# Tuning a nanobody against a PemK/MazF family toxin

The target is a PemK/MazF family toxin from a type II toxin-antitoxin system in Acidobacteriota. The site is a surface made mostly of loops, offering nonpolar side chains and exposed backbone.

Target sequence: MASNPCTPNVAPRRGEIWTAYLEPGAKQRHWVLIVSLDARNLSGHAFTVLAVPFASRIAEAPSTLVLPPGETGLPGVSCLRGHFIMTLPKSQLIERTPRSLSASRMREVSAAIRRSFDPEAP

Starting nanobody: QVQLQESGGGLVQAGGSLRLSCAASGTDFSEISMGWYRQAPGKERELVAGISRGGSTSYADSVKSRFTISRDNAKNTVYLQMNSLKPEDTAVYYCAAQDRRNPAKLYWGQGTQVTVSS

Structure prediction before any mutation:
Amino acid sequence: MASNPCTPNVAPRRGEIWTAYLEPGAKQRHWVLIVSLDARNLSGHAFTVLAVPFASRIAEAPSTLVLPPGETGLPGVSCLRGHFIMTLPKSQLIERTPRSLSASRMREVSAAIRRSFDPEAP
Amino acid sequence: QVQLQESGGGLVQAGGSLRLSCAASGTDFSEISMGWYRQAPGKERELVAGISRGGSTSYADSVKSRFTISRDNAKNTVYLQMNSLKPEDTAVYYCAAQDRRNPAKLYWGQGTQVTVSS
């Protein structure tokens, strides 16, 4: 039985891609992007992160960002829908994947999330 | 369930070529994106090349211009043409599939060994 001993309980960081259970008791793992600030991510007093699950179904919207194959470490096109941002317990994060999004990509993610709720967003 | 059958691995001299094939069954091939990953001893498995449902491709920097991924939807098969092989390309190569309808799950082949001798 394989375990993942090379990723002991490390804290998540903004821009990292993790697998997670999206619901308590769920059996299916999902890929999620960590979008919360590292002050929250690294805090022992905060039990949750903000995350956006990846989807492969493309939708065109101001709050949506489409990532080309491979950028997330997945072979298909990945879609980030800013309005799917969710509070996720840290205990439901499973494994950090090897890929993180670049700083410039994370600025685009932040802009997309902002467009989902802020009428003043450009 | 998606099933993947890899073929084409083997021993080749540096500078040589190999073509890997991966036949997929158990799903509508038009709904899946395909990738080739590799894992060398002591290293993490890495995406080498990916091809989306619509044919968009991506490559790891270490293999750009030398490797080409392609798909033949009529044969439900994805290919990895590997040219100008180097000893550092030695690894087990895995085919993987991502189904658009269940994107959280990757399906894996059993792997095929590629060994590049100097």

Residues are numbered sequentially along each chain, without an antibody numbering scheme. All structures here are modeled, so every effect on binding is a prediction rather than a measurement.

The starting nanobody meets the target loop from Pro69 to Gly76 with framework residues and all three binding loops (CDRs), and its CDR3 also reaches target Arg29 and His30. Each candidate is built on and compared with the template, the best design so far.

## Ser33 to histidine, Ser52 to methionine

Q: Binder Ser33 in CDR1 rests on target Pro75, while Ser52 in CDR2 grazes target Pro69, Pro75 and Val77. What happens with histidine in place of Ser33 and methionine in place of Ser52?

A: Computed binding goes down, and the complex has no reliable arrangement. Added bulk may crowd the target loop, but neither replacement can be singled out.

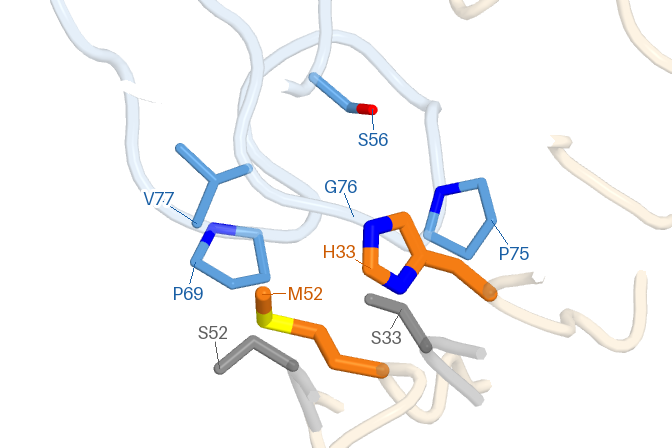
Binder Ser33 to histidine and Ser52 to methionine (old side chains gray, new orange), with target residues including Pro69, Pro75 and Val77 (blue). Each close-up shows one of several predicted models, with close polar atoms joined by dashes; the discussion ignores those that don't recur across predictions.

## Leu106 to phenylalanine

Q: Binder Leu106 in CDR3 lies against target Leu74. How does phenylalanine in place of Leu106 fare?

A: It is expected to hurt. The nanobody's placement becomes uncertain, perhaps because a rigid ring fits here less well than leucine.

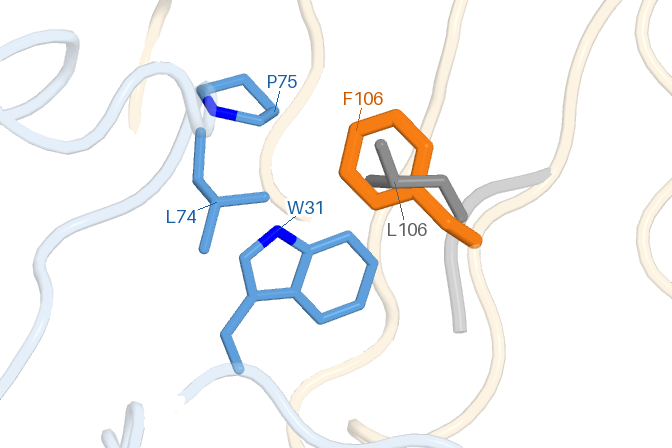
Binder Leu106 to phenylalanine, with target Trp31, Leu74 and Pro75.

## Ser33 to arginine

Q: What does arginine in place of binder Ser33, which contacts target Pro75, do?

A: Computed binding goes down, with no dependable contacts to inspect. A long, charged side chain probably suits this nonpolar proline surface poorly.

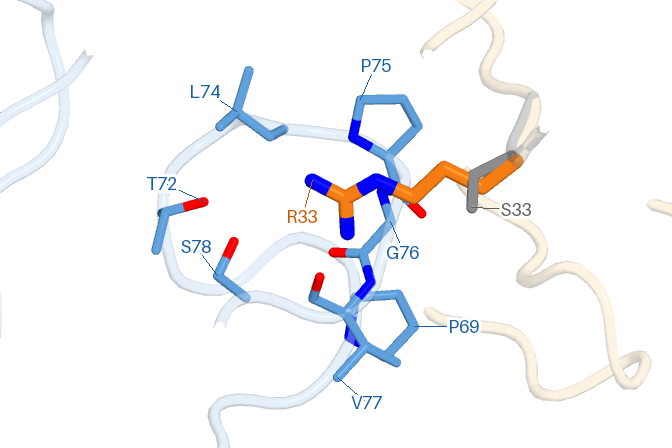
Binder Ser33 to arginine, with target Pro75, Gly76 and Val77.

## Arg100 to lysine, Leu106 to phenylalanine

Q: In CDR3, Arg100 sits near the likewise positive target Arg57, and Leu106 touches target Leu74. What follows from lysine in place of Arg100 and phenylalanine in place of Leu106?

A: The pair is expected to hurt, and its geometry is unresolved. Lysine keeps the positive charge, and phenylalanine, already unfavorable alone, could explain the loss.

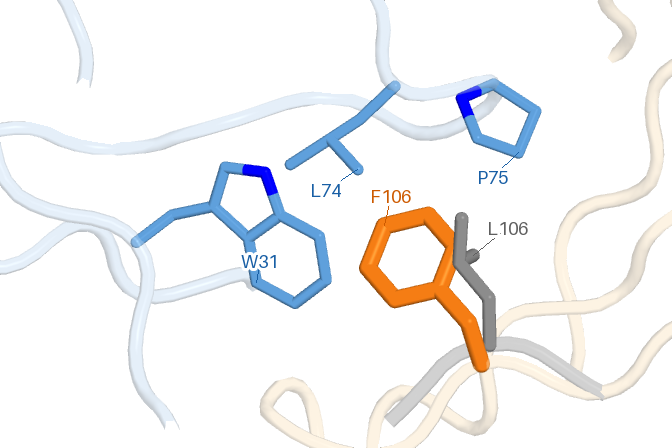
Binder Leu106 to phenylalanine, beside target Trp31, Leu74 and Pro75.

## Ser56 to valine, Gln98 to arginine

Q: Binder Ser56 in CDR2 contacts target Pro69. Gln98 in CDR3 lies against target Leu74 and Pro75 and hydrogen-bonds to the Gly76 backbone. What about valine in place of Ser56 and arginine in place of Gln98?

A: Computed binding goes down, and no convincing complex emerges. Losing glutamine's hydrogen bond is a plausible cause, though valine may contribute.

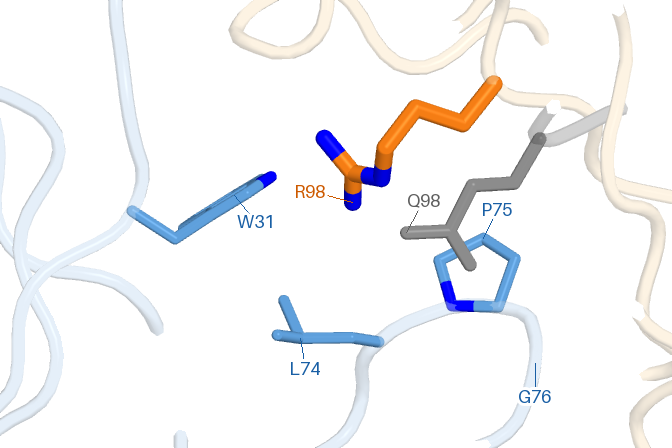
Binder Gln98 to arginine, with target Leu74, Pro75 and Gly76.

## Asn102 to aspartate

Q: Asn102 in CDR3 only brushes target Gln28. What is the effect of aspartate in place of Asn102?

A: Computed binding stays about level, so the template is kept. Aspartate finds no lasting partner, while binder Pro103 gains contact with target Ser56. The side chain at 102 seems to contribute little.

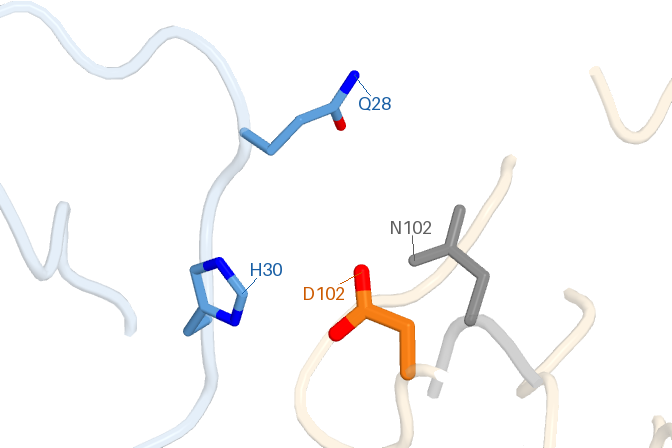
Binder Asn102 to aspartate, with target Gln28 and His30.

## Gly50 to threonine

Q: Gly50 in CDR2 lightly touches target Pro75. How does a candidate with threonine in place of Gly50 compare?

A: Its computed binding goes down, and its position on the target is unclear. There may be too little room for threonine.

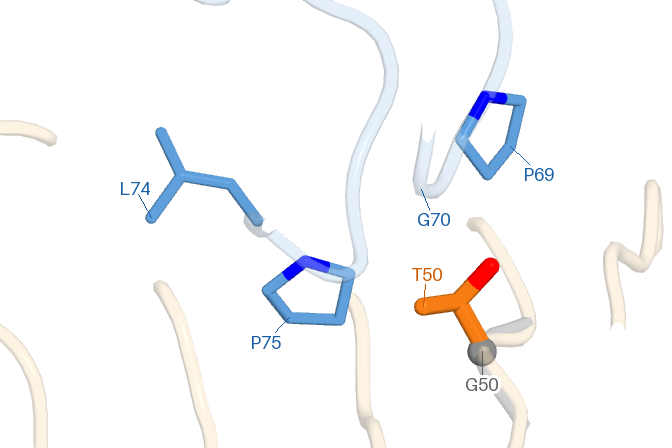
Binder Gly50 to threonine, with target Pro69 and Pro75.

## Leu106 to isoleucine

Q: Binder Leu106 meets target Leu74. Does isoleucine in place of Leu106 make a difference?

A: Yes, it is expected to hurt, and the modeled interface is unreliable. Both side chains are nonpolar and equal in size, which suggests that shape matters here.

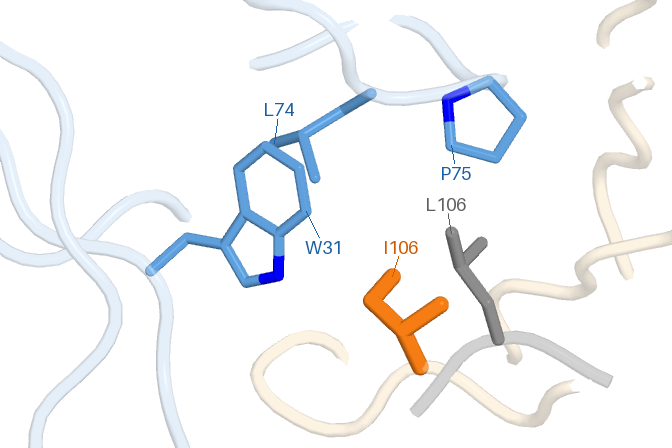
Binder Leu106 to isoleucine, with target Trp31, Leu74 and Pro75.

## Ala104 to leucine

Q: Ala104 in CDR3 nestles against target Arg29 and His30. What comes of leucine in place of Ala104?

A: Computed binding hardly moves, and alanine stays. Leucine gives up those contacts and only skims target Trp31, so its extra surface apparently goes unused.

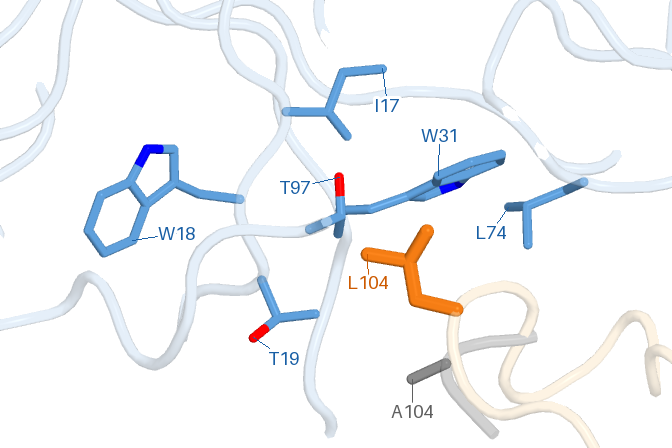
Binder Ala104 to leucine, with target residues including Trp31 and Leu74.

## Gly50 to serine

Q: Binder Gly50 just reaches target Pro75. What happens with serine in place of Gly50?

A: Computed binding goes down, without a trustworthy structure. Even a small side chain may crowd this spot, or the backbone may need glycine's flexibility.

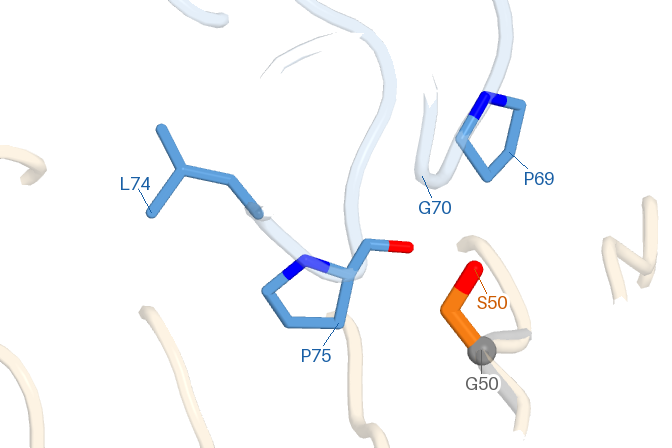
Binder Gly50 to serine, with target Pro69 and Pro75.

## Gly50 to tryptophan, Leu106 to methionine

Q: Binder Gly50 grazes target Pro75, and binder Leu106 rests on target Leu74. How do tryptophan in place of Gly50 and methionine in place of Leu106 fare?

A: Together they are expected to hurt, and the contacts cannot be assigned. Earlier results at position 50 cast suspicion on tryptophan, but methionine's own effect is unknown.

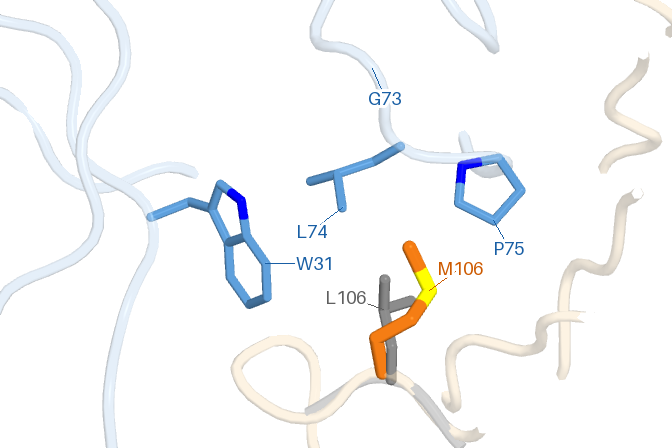
Binder Leu106 to methionine, with target Trp31 and Leu74.

## Gly50 to leucine

Q: What does leucine in place of binder Gly50, at the edge of target Pro75, do?

A: Computed binding goes down, and the nanobody finds no clear placement. Leucine could suit proline chemically, so space or backbone shape is the likelier obstacle.

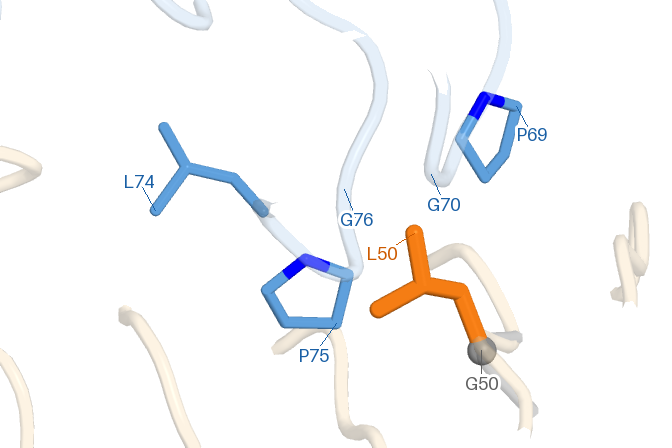
Binder Gly50 to leucine, with target Pro69, Pro75 and Gly76.

## Arg100 to serine, Tyr107 to phenylalanine

Q: In CDR3, Arg100 lies close to target Arg57, while Tyr107 has no consistent target contact. What follows from serine in place of Arg100 and phenylalanine in place of Tyr107?

A: Computed binding goes up, and this candidate becomes the template. The Ser100 backbone hydrogen-bonds to target Ser56, which binder Pro103 now also touches. Phe107 still has no stable partner on the target. Relief of repulsion between the arginines is the likely reason, although neither replacement is tested alone.

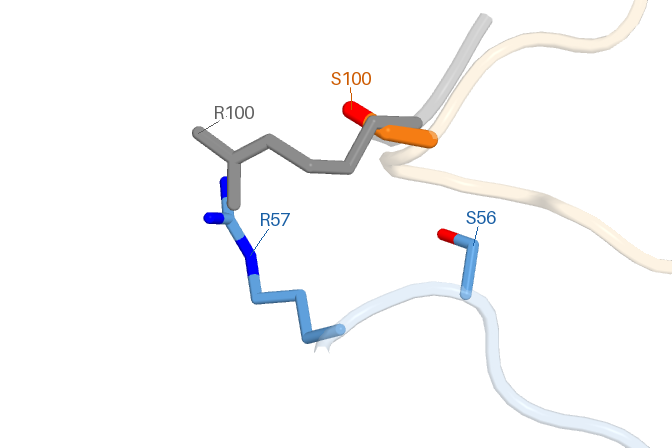
Binder Arg100 to serine, with target Ser56 and Arg57.

## Gly50 to leucine, alongside Ser100 and Phe107

Q: Binder Gly50 still brushes target Pro75. How does leucine in place of Gly50 fare on this template?

A: It is again expected to hurt, leaving the complex poorly defined. The preference for glycine seems independent of the CDR3 changes.

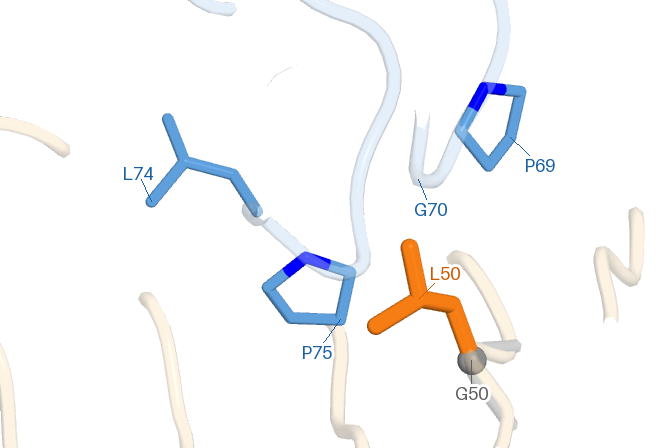
Binder Gly50 to leucine, with target Pro69, Leu74 and Pro75.

## Gly35 to valine, Asn102 to tyrosine

Q: Gly35 in CDR1 skims target Pro75, and binder Asn102 now hydrogen-bonds to target Gln28. What about valine in place of Gly35 and tyrosine in place of Asn102?

A: Computed binding goes down sharply, with no credible arrangement. Valine may crowd the target loop and tyrosine may forfeit the hydrogen bond, but their effects cannot be separated.

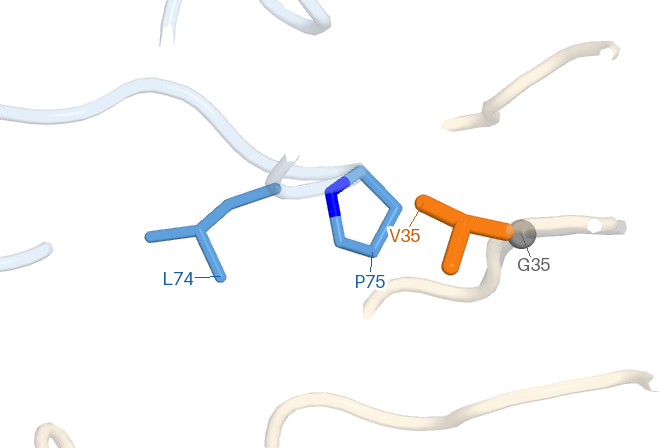
Binder Gly35 to valine, with target Leu74 and Pro75.

## Pro103 to leucine

Q: Pro103 in CDR3 leans on target Ser56. What is the effect of leucine in place of Pro103?

A: Computed binding goes up by a large margin, and the replacement joins the template. Leu103 settles against target His30, Pro53, Ala55 and Phe84. It probably fills a largely hydrophobic pocket, and removing proline's ring may also free the backbone to adjust.

Elsewhere, binder Ser52 takes over from Ser58 against target Pro69. Binder Gln98 gains a hydrogen bond to target Ser56 and regains contact with target Leu74. The hydrogen bonds from binder Ser100 to target Ser56 and from binder Asn102 to target Gln28 are lost.

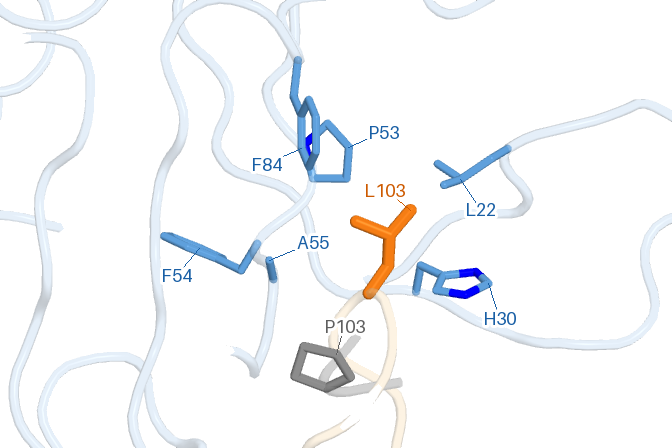
Binder Pro103 to leucine, with target His30, Pro53, Ala55 and Phe84.

## Asn102 to aspartate, Leu106 to phenylalanine

Q: Binder Asn102 now shares a backbone-to-backbone hydrogen bond with target Ser56, and binder Leu106 contacts target Trp31 and Leu74. What happens with aspartate in place of Asn102 and phenylalanine in place of Leu106?

A: The pair is expected to hurt greatly and is not kept. Both positions retain their contacts, but binder Ser52 and Leu103 lose their packing against target Pro69 and Ala55, respectively. The backbone bond between binder Ala104 and target Trp31 also disappears. The larger ring may push neighboring parts of the interface apart.

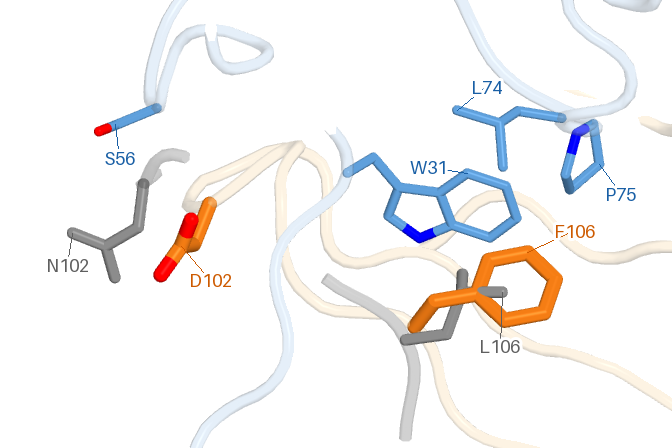
Binder Asn102 to aspartate and Leu106 to phenylalanine, with target Trp31, Ser56 and Leu74.

## Asn102 to aspartate, alongside Leu103

Q: Binder Asn102 bonds to target Ser56 through the backbone. What does aspartate in place of Asn102 do alone?

A: Computed binding is essentially unchanged, and the template stays. The bond persists, presumably because it needs neither side chain. This points to phenylalanine, alone or in combination with aspartate, as the source of the previous candidate's loss.

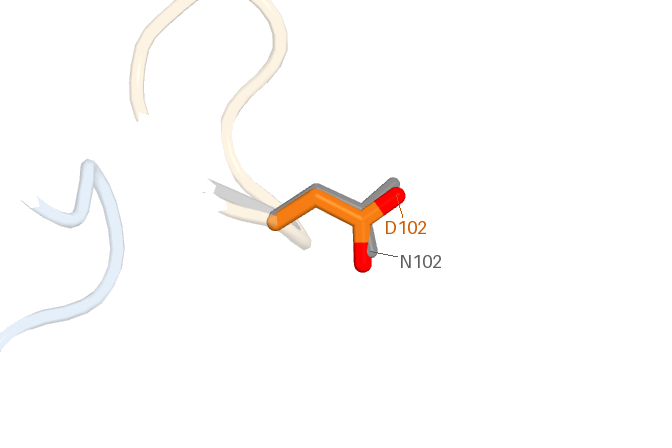
Binder Asn102 to aspartate, with no target residue near enough to draw.

## What this target wants from a binder

The best design carries serine in place of Arg100, leucine in place of Pro103 and phenylalanine in place of Tyr107. Its computed binding is far above that of the starting nanobody, and its interface is predicted with confidence.

Final nanobody: QVQLQESGGGLVQAGGSLRLSCAASGTDFSEISMGWYRQAPGKERELVAGISRGGSTSYADSVKSRFTISRDNAKNTVYLQMNSLKPEDTAVYYCAAQDSRNLAKLFWGQGTQVTVSS

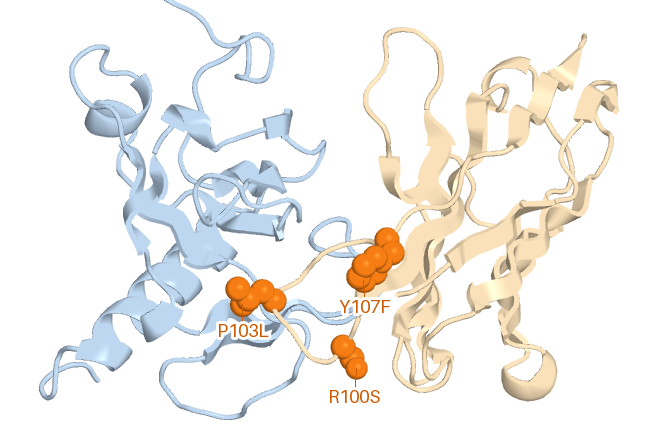
The final complex, with the target pale blue, the binder pale orange and the changed side chains as orange spheres.

The predictions favor two nonpolar anchors in CDR3: Leu103 among target His30, Pro53, Ala55 and Phe84, and Leu106 against target Trp31 and Leu74. Backbone hydrogen bonds surround them, from binder Asp99 and Asn102 to target Ser56 and from binder Ala104 to target Trp31 and Phe54. Polar binder Gln98 links target Ser56 with the backbone of Gly76 and Val77.

Facing target Pro69 and Pro75, the predictions favor small binder residues: Ser33 and Gly50 and, on evidence from paired replacements only, Gly35 and Ser52. The framework adds untested contacts, with Tyr37 and Leu47 meeting target Gly73 and Glu44 forming a salt bridge with target Arg96.

The models argue against adding a side chain at binder position 50, enlarging Ser33, reshaping Leu106 and, probably, keeping a positive charge at position 100 beside target Arg57.